The target is probable pectate lyase F from Ditylenchus destructor.

Target sequence: MKMERREDAATFKGDANATYLVTGGGAKNASDKVFQHNGGGTLTIKDFQVIIFGKLYRSCGNCKENSKNLPRKVIIDTIKATGPALEIAGVNYNYGDSATLKNIQISDDVEEICAYYEGNNNGAEPPVKAQFGPTQDGDGTYCIYKKSDIESS

Starting minibinder sequence: VKVTSATLKFDGDLVKATLTDEDGNTASKTYDFSDPSDVDIEKELSANNPGFDDNLPPSDDPIDVKLNRFV

Backbone model:
Amino acid sequence: MKMERREDAATFKGDANATYLVTGGGAKNASDKVFQHNGGGTLTIKDFQVIIFGKLYRSCGNCKENSKNLPRKVIIDTIKATGPALEIAGVNYNYGDSATLKNIQISDDVEEICAYYEGNNNGAEPPVKAQFGPTQDGDGTYCIYKKSDIESS
Amino acid sequence: VKVTSATLKFDGDLVKATLTDEDGNTASKTYDFSDPSDVDIEKELSANNPGFDDNLPPSDDPIDVKLNRFV
């Protein structure tokens, strides 16, 4: 029994052409990740509420399948995120991942909007390479958002 | 025929999953995760919906969604 950690709410394992839509409702108390993207393709999260979480979205940073042939995209459109939380989206810059965010409402205790990591395929802990917060624009390549996309409440 | 997309609609502990194949055929089910369980949606819906994803065996299906317990 894993008493101290929650499982992911959903894990996406499809190929590079898969598309997914998560819409409506919400999740709370996800101590690690709400959505983990282990395969490739594009996930859209729309009209969703998340409360007390580690990360809303994380592309797998150390899965054996990780390669430049398995890029992951996430589109996060219209969410309410209530912290405490570490980051809304995490992606691997070295595998062609990106996160695009718009219409993001946050509480004060959401630390980062997006981060990118150097991923691997061997189970090692991926180092973070950049993080972007609510008062910053994203980098425009891996973390694609403007500070005007973010509303604090 | 490959499964090309999935939609997950969340409502509390309920998740309505809808899968769509290349021909536009769909299969759906609402899952109740008030009790902890894991489910492989593509495998279950392919097994229980004649005519959906019937190109057996699909070796690298593009959709593989595992639902886990919320909270």

All structures and binding outcomes described here are computational predictions, and none has been measured.

The first candidate, F10R, scores far below the starting design. Phe10 sits in the binder's first strand, where its ring rests against the target's Val22, Phe35 and Phe48 and its backbone hydrogen bonds to Thr23 and Gly25. With arginine there, the complex can no longer be modelled reliably. The likely reason is that this hydrophobic patch offers nothing to compensate a partly buried charge. The starting design remains the parent sequence, the best so far and the one to which new changes are applied.

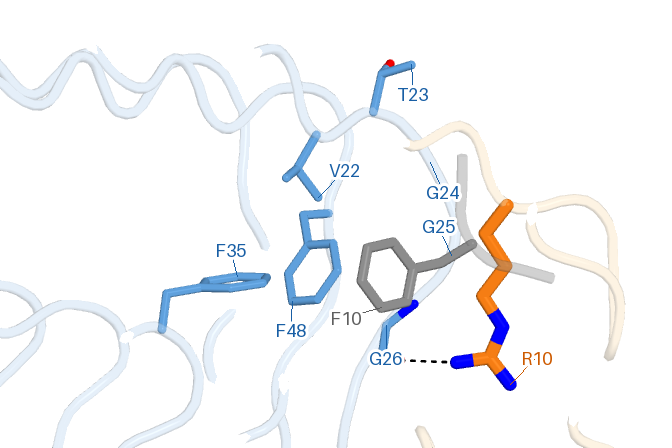
F10R is shown with target residues Val22, Phe35, Phe48 and their neighbors, with the old side chain in gray, the new one in orange and the target's residues in blue. The close-ups each come from a single predicted structure, whose polar contacts are dashed; the text goes by what most predictions agree on, which may be fewer bonds.

Combining D53K, P62G and D64V is predicted to be beneficial. Binder position 53, in the second helix, has no lasting contact with the target as either residue. Gly62 brushes the target's Lys13 and Gly14, whereas the proline made no regular contact. In the fifth strand, Val64 keeps the backbone hydrogen bond to Lys13 but gives up the aspartate's packing against it. The binder also repositions, so that its Phe33 meets the target's Ala9 and its Phe70 leaves Ala27. Valine favors strands and glycine frees the preceding loop, which may ease strand pairing, but no single change can be credited. All three enter the parent sequence.

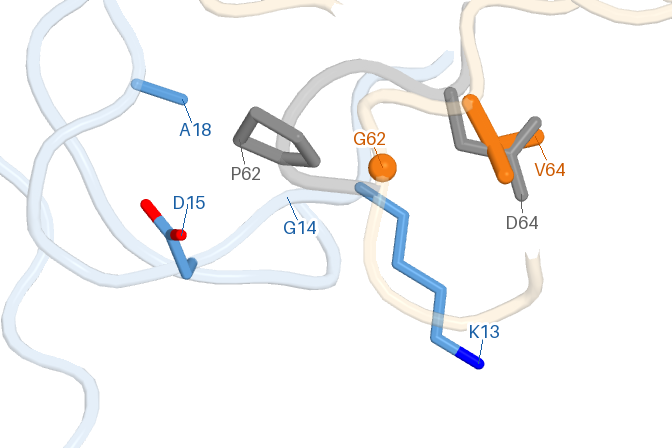
D64V and P62G are shown with target residues Lys13, Gly14, Asp15 and Ala18.

A candidate with A6G, F10M and V65A ranks far lower than this new parent. Binder Gly6 preserves the backbone bonds to the target's Thr19 and Leu21 but loses alanine's contact with Tyr20. Met10 still reaches Val22 and Phe48, yet misses Phe35 and no longer touches or bonds to Gly25. Ala65 only grazes the target's Ala9, where valine lay against Phe12 and Tyr20. The binder shifts as well. Each change takes away nonpolar contact, so the loss plausibly reflects a more thinly filled interface, though the individual shares are unknown.

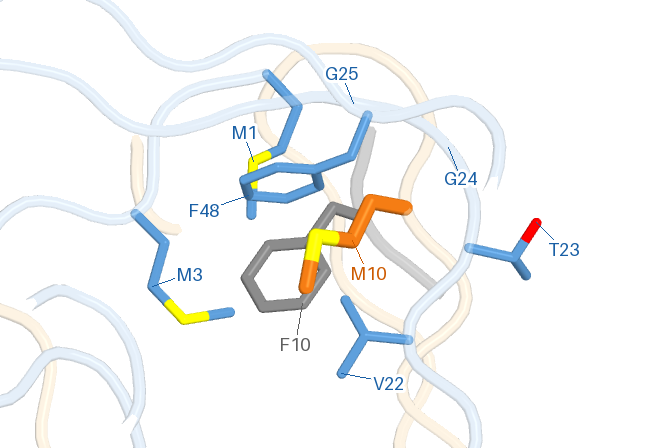
F10M is shown with target residues including Val22, Thr23, Gly25 and Phe48.

Together, A6S and F70L are predicted to be strongly deleterious. Binder Ser6 keeps the backbone bonds to the target's Thr19 and Leu21, but the contact with Tyr20 disappears. Near the binder's C-terminus, Leu70 lies against the target's Arg5, whereas phenylalanine lay against Arg6. A hydroxyl may suit the space beside the Tyr20 ring less well than a plain methyl group, although the leucine could also be responsible. Neither change is kept.

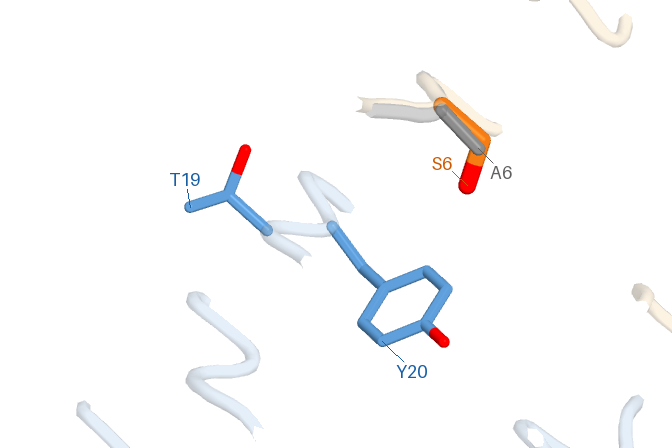
A6S is shown with target residues Thr19 and Tyr20.

The single change V39S scores above the parent sequence. Position 39 lies in the binder's first helix, and neither valine nor serine engages the target. The differences appear elsewhere: binder Ile63 gains contact with the target's Gly14, and binder Val71 meets Ala9 while Phe33 leaves it. The effect is presumably indirect, perhaps through how the binder's fold presents its strands. Ser39 is carried forward.

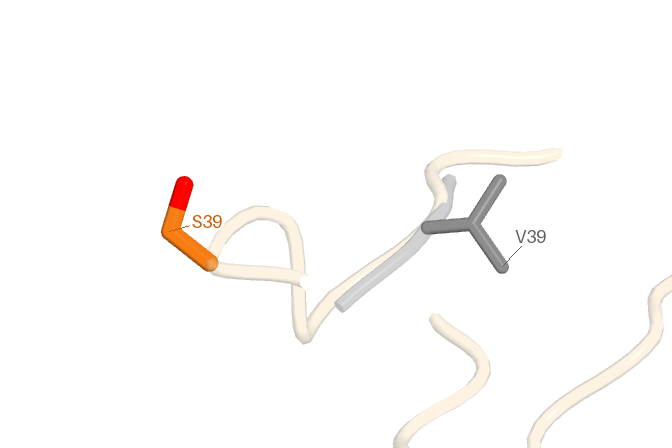
V39S is shown with the old binder overlaid on the new pose, and no target residue is near enough to be drawn.

V71S is predicted to be neutral. The binder's terminal valine touches the target's Ala9 and Ala27, and serine lets go of both. Binder Phe70, however, picks up those same residues. The tail seems able to cover this nonpolar spot with either of its hydrophobic side chains, which would explain why losing one costs so little. The parent keeps Val71.

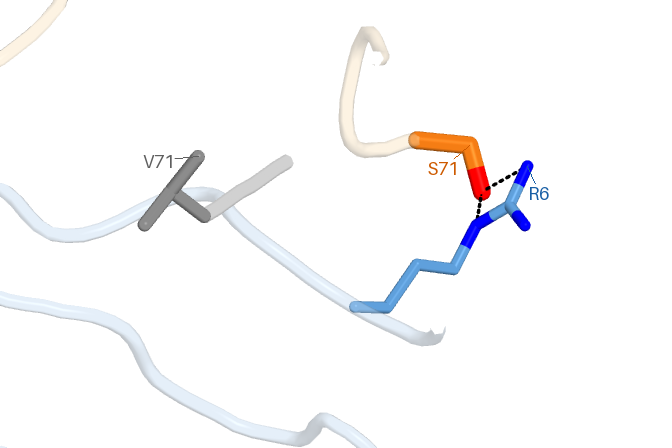
V71S is shown with target residue Arg6, with the old binder overlaid on the new pose.

With L45V, G51D and N55L, the next candidate ranks higher than its parent. Position 45 is in the binder's fourth strand and positions 51 and 55 are in its second helix, and none holds a contact with the target before or after. At the interface, binder Asn68 and Val71 actually stop packing against the target's Ala9, so the contacts do not explain the gain. Valine suits a strand, and the other two replacements are generally more at home in helices than the residues they replace, so a better-supported fold is one possibility. All three join the parent sequence.

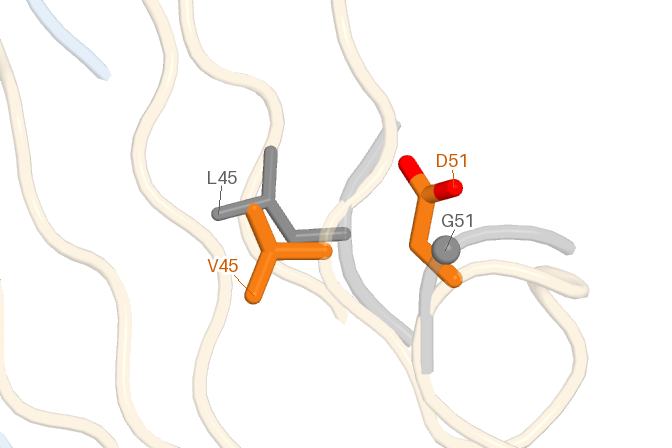
L45V and G51D are shown, with no target residue close enough to appear.

The I41K candidate scores level with the parent sequence. This binder loop position stays clear of the target with either side chain. Trading a hydrophobic residue for a charged one appears to matter little here, and Ile41 stays.

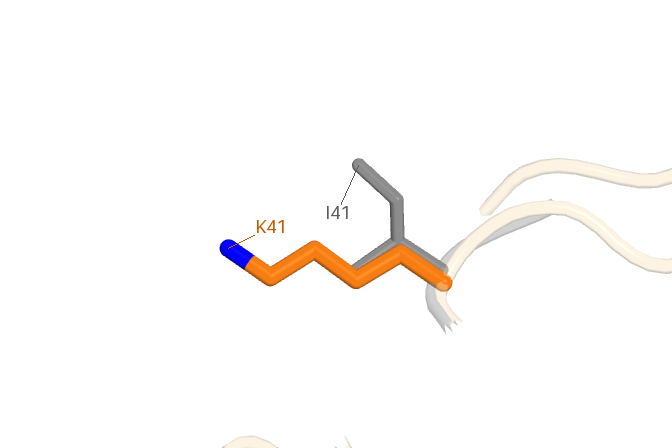
I41K is shown, with no target residue within drawing range.

Pairing V15W with V65H is predicted to be highly deleterious. Binder Val15, in the second strand, makes no regular target contact, while tryptophan reaches Val22, Gly24 and Gly25. His65 abandons the target's Phe12 and Tyr20 and only skims Thr11. The binder moves and picks up some contacts, but its Leu8 loses Phe12, and its Phe10 loses both Val22 and the backbone bond to Gly25. The tryptophan may crowd Phe10 out of place, and histidine is probably too polar to replace valine against the aromatic rings. The parent is unchanged.

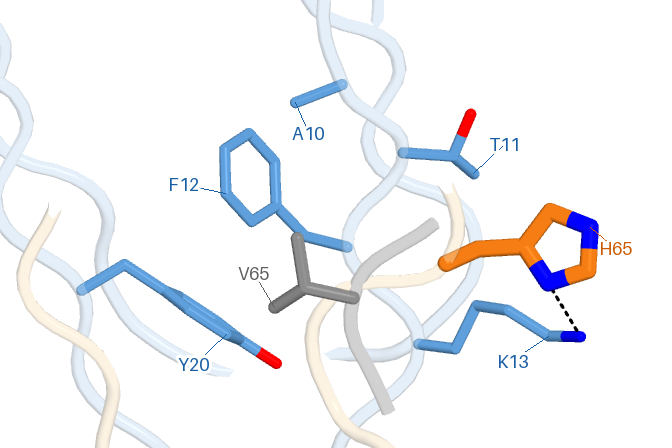
V65H is shown with target residues Ala10, Thr11, Phe12, Lys13 and Tyr20.

D11S with F70I leaves the ranking essentially unchanged. Binder position 11 does not engage the target as aspartate or serine. Ile70 gives up phenylalanine's contacts with the target's Arg6 and Ala9 and only brushes Gly26, while binder Asn68 settles against Ala9 again. An aromatic ring at position 70 therefore looks dispensable, at least in this combination. These changes are not adopted.

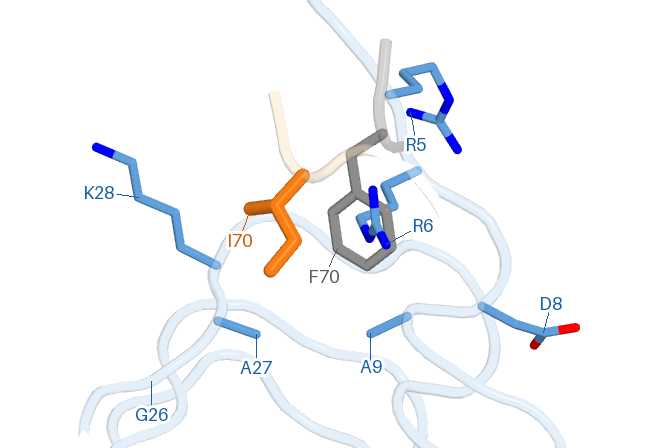
F70I is shown with target residues including Arg6, Ala9 and Gly26.

A candidate carrying F10H, G12W and V65F scores far below the parent sequence. Binder His10 keeps the backbone bonds to the target's Thr23 and Gly25, still touches Phe48 and adds a hydrogen bond to the backbone of Gly26, but it loses Met3, Val22 and Phe35. Trp12, replacing a loop glycine that hardly met the target, spreads over Gly25, Gly26, Ala27 and Gln49. Phe65 retains Phe12 and Tyr20. The binder shifts, and its Gly62 and Val64 form new backbone bonds to the target's Asp15 and Gly14. These additions may fail to make up for a polar ring at the hydrophobic patch, though either bulky replacement could also strain the fit.

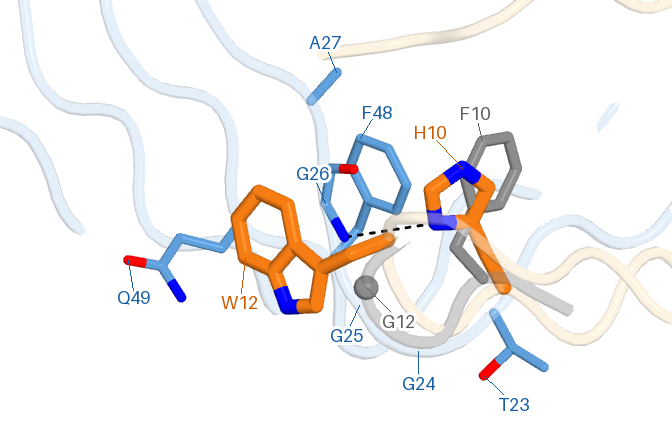
F10H and G12W are shown with target residues including Thr23, Gly25, Gly26, Ala27, Phe48 and Gln49.

The combination of A6K and V64A also ranks far lower. In the parent, binder Ala6 pairs through its backbone with the target's Thr19 and Leu21, and Val64 does so with Lys13. The candidate yields no dependable model of the complex, so its contacts cannot be read. A long, charged lysine may not fit beside the target's Tyr20, and alanine supports a strand less well than valine. Either could disturb the pairing.

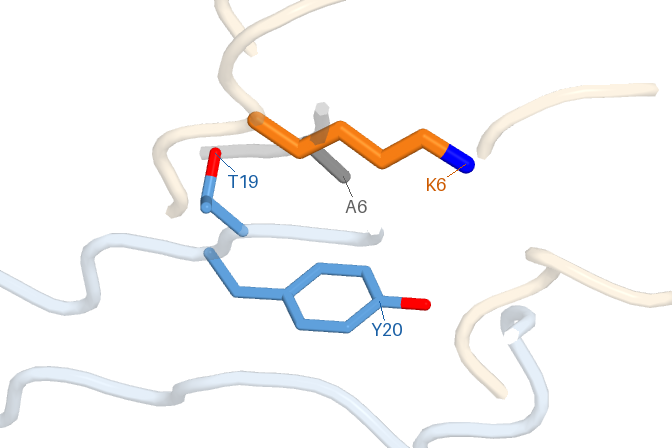
A6K is shown with target residues Thr19 and Tyr20.

K2P, L8F and K66R together are predicted to be deleterious. Proline removes the salt bridge between binder Lys2 and the target's Asp15. Phe8 maintains leucine's contacts with Phe12 and Val22 and its backbone bonds to Leu21 and Thr23, and Arg66 maintains the backbone bond to Thr11. The missing salt bridge is the most visible cost, but the larger ring at position 8 may also fit less comfortably. The parent stays as it is.

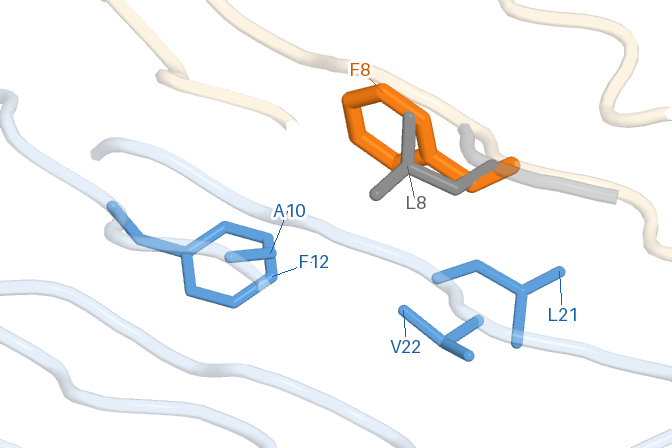
L8F is shown with target residues Ala10, Phe12, Leu21 and Val22.

D21N scores about the same as the parent sequence. Neither residue at this position in the binder's second strand contacts the target, and the only difference noted is that binder Asn68 rests against the target's Ala9. The negative charge seems unimportant to predicted binding, and Asp21 is retained.

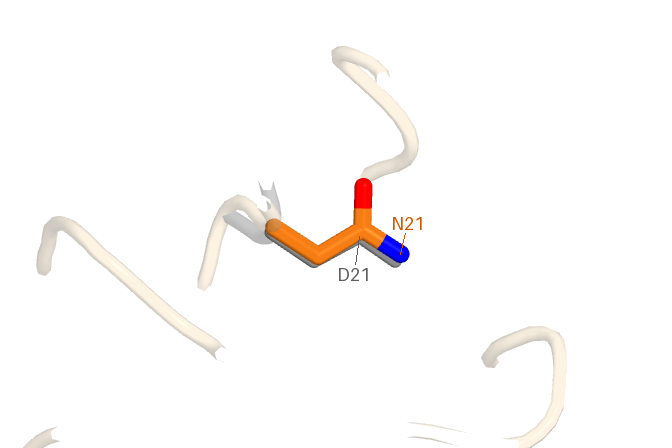
D21N is shown, with no target residue nearby to draw.

Introducing L8Y, N68H and F70L puts the candidate far below its parent. Binder Tyr8 keeps the contacts with the target's Phe12 and Val22 and the backbone pairing. His68 keeps the backbone bond to Ala9 and adds contact with Asp8, while Leu70 leaves Arg6 and Ala9 and only grazes Gly26. Along the first strand, binder Ser5 loses the target's Thr19, and Phe10 loses its backbone bond to Gly25. This loosening on both sides of position 8 suggests that tyrosine is too bulky there, though the other changes may contribute.

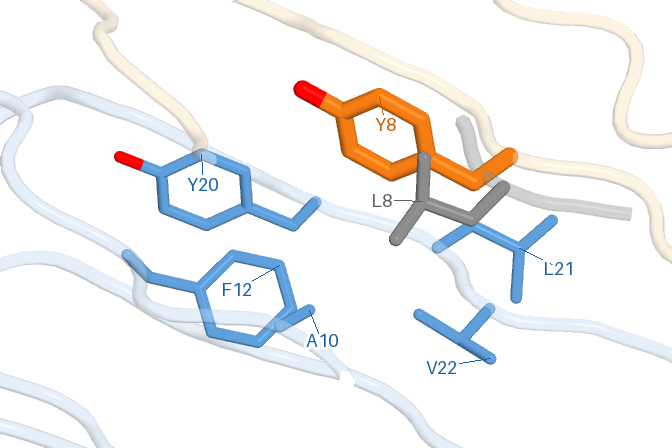
L8Y is shown with target residues Ala10, Phe12, Tyr20, Leu21 and Val22.

The set L8Q, F33W and L67I is predicted to be strongly deleterious. Binder Gln8 holds the backbone bonds to the target's Leu21 and Thr23 but no longer packs against Phe12 or Val22, and binder Phe10 loses Phe35. Loop position 33 stays off the target, and Ile67, like leucine, only skims Ala9 and Ala10. New contacts from binder Asn68 to Ala9 and from Val71 to Glu4 do not rescue the candidate. A polar amide on a hydrophobic surface is the likeliest problem, although it is not tested alone.

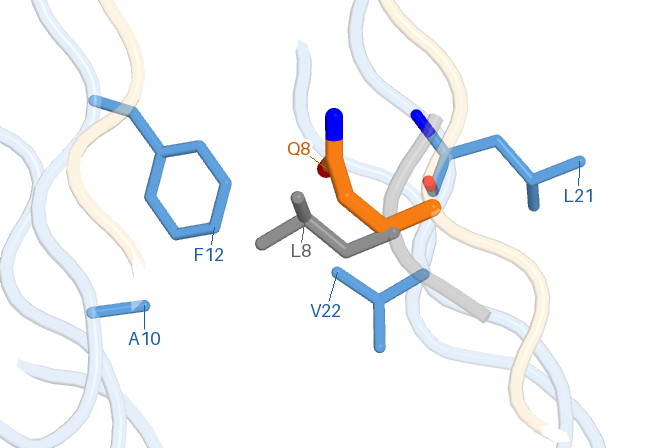
L8Q is shown with target residues Ala10, Phe12, Leu21 and Val22.

S37K with K43N ranks higher than the parent sequence. Position 37 is in the binder's first helix and position 43 in its fourth strand, and neither engages the target before or after. Binder Ala6 regains its contact with the target's Tyr20, which could reflect slightly closer seating of the first strand, but how these changes would cause that is unclear. Both are kept.

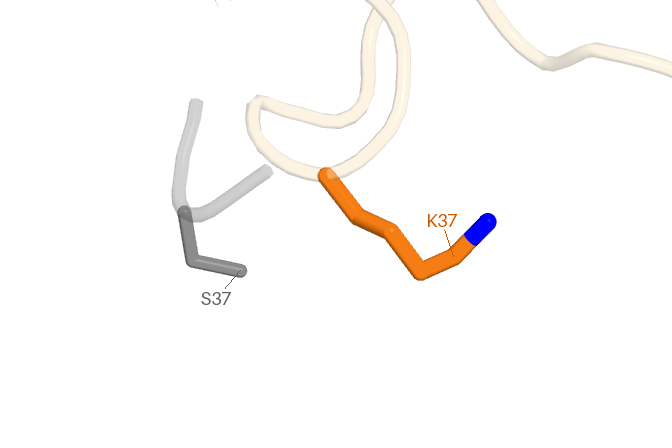
S37K is shown with the old binder overlaid on the new pose, and no target residue lies close enough to be drawn.

This last candidate is the best overall, scoring far above the starting design with a confidently predicted interface. It carries S37K, V39S, K43N, L45V, G51D, D53K, N55L, P62G and D64V.

Final sequence: VKVTSATLKFDGDLVKATLTDEDGNTASKTYDFSDPKDSDIENEVSANNPDFKDLLPPSDDGIVVKLNRFV

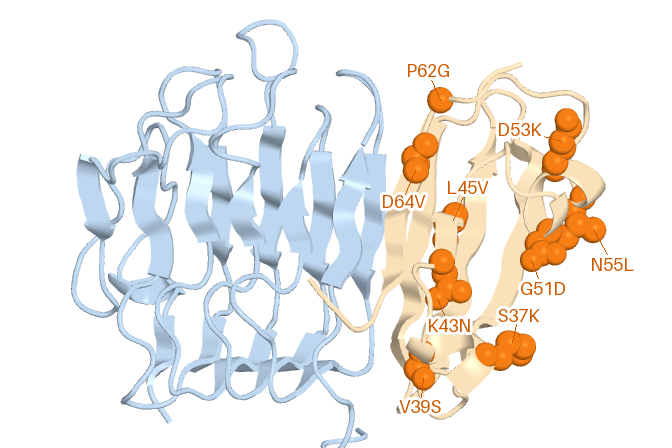
The whole final complex is shown with the target in pale blue, the binder in pale orange and the side chains that differ from the start as orange spheres.

The predictions favor a binder that pairs two strands with the target through backbone hydrogen bonds. Binder positions 4, 6, 8 and 10 follow the target from Thr19 to Gly25, while positions 64, 66 and 68 pair with Lys13, Thr11 and Ala9. Nonpolar side chains of the right size complete the fit: phenylalanine at 10 against Val22, Phe35 and Phe48, leucine at 8 against Phe12 and Val22, valine at 65 against Phe12 and Tyr20, and alanine at 6 and isoleucine at 63 beside Tyr20. Lysine at 2 supplies a salt bridge to the target's Asp15.

The predictions disfavor charged or polar replacements at binder positions 6, 8, 10 and 65, and also changes in size there, even when backbone pairing survives. Only F10R is tested in isolation, so the other preferences are inferred from combinations. The tail tolerates some variation, although both candidates with Leu70 rank far lower, and binder Arg69 remains close to the like-charged Arg6 of the target, an untested possible liability. The predicted gains come from keeping the hydrophobic contact residues intact while changing positions 62 and 64 and parts of the binder that do not touch the target.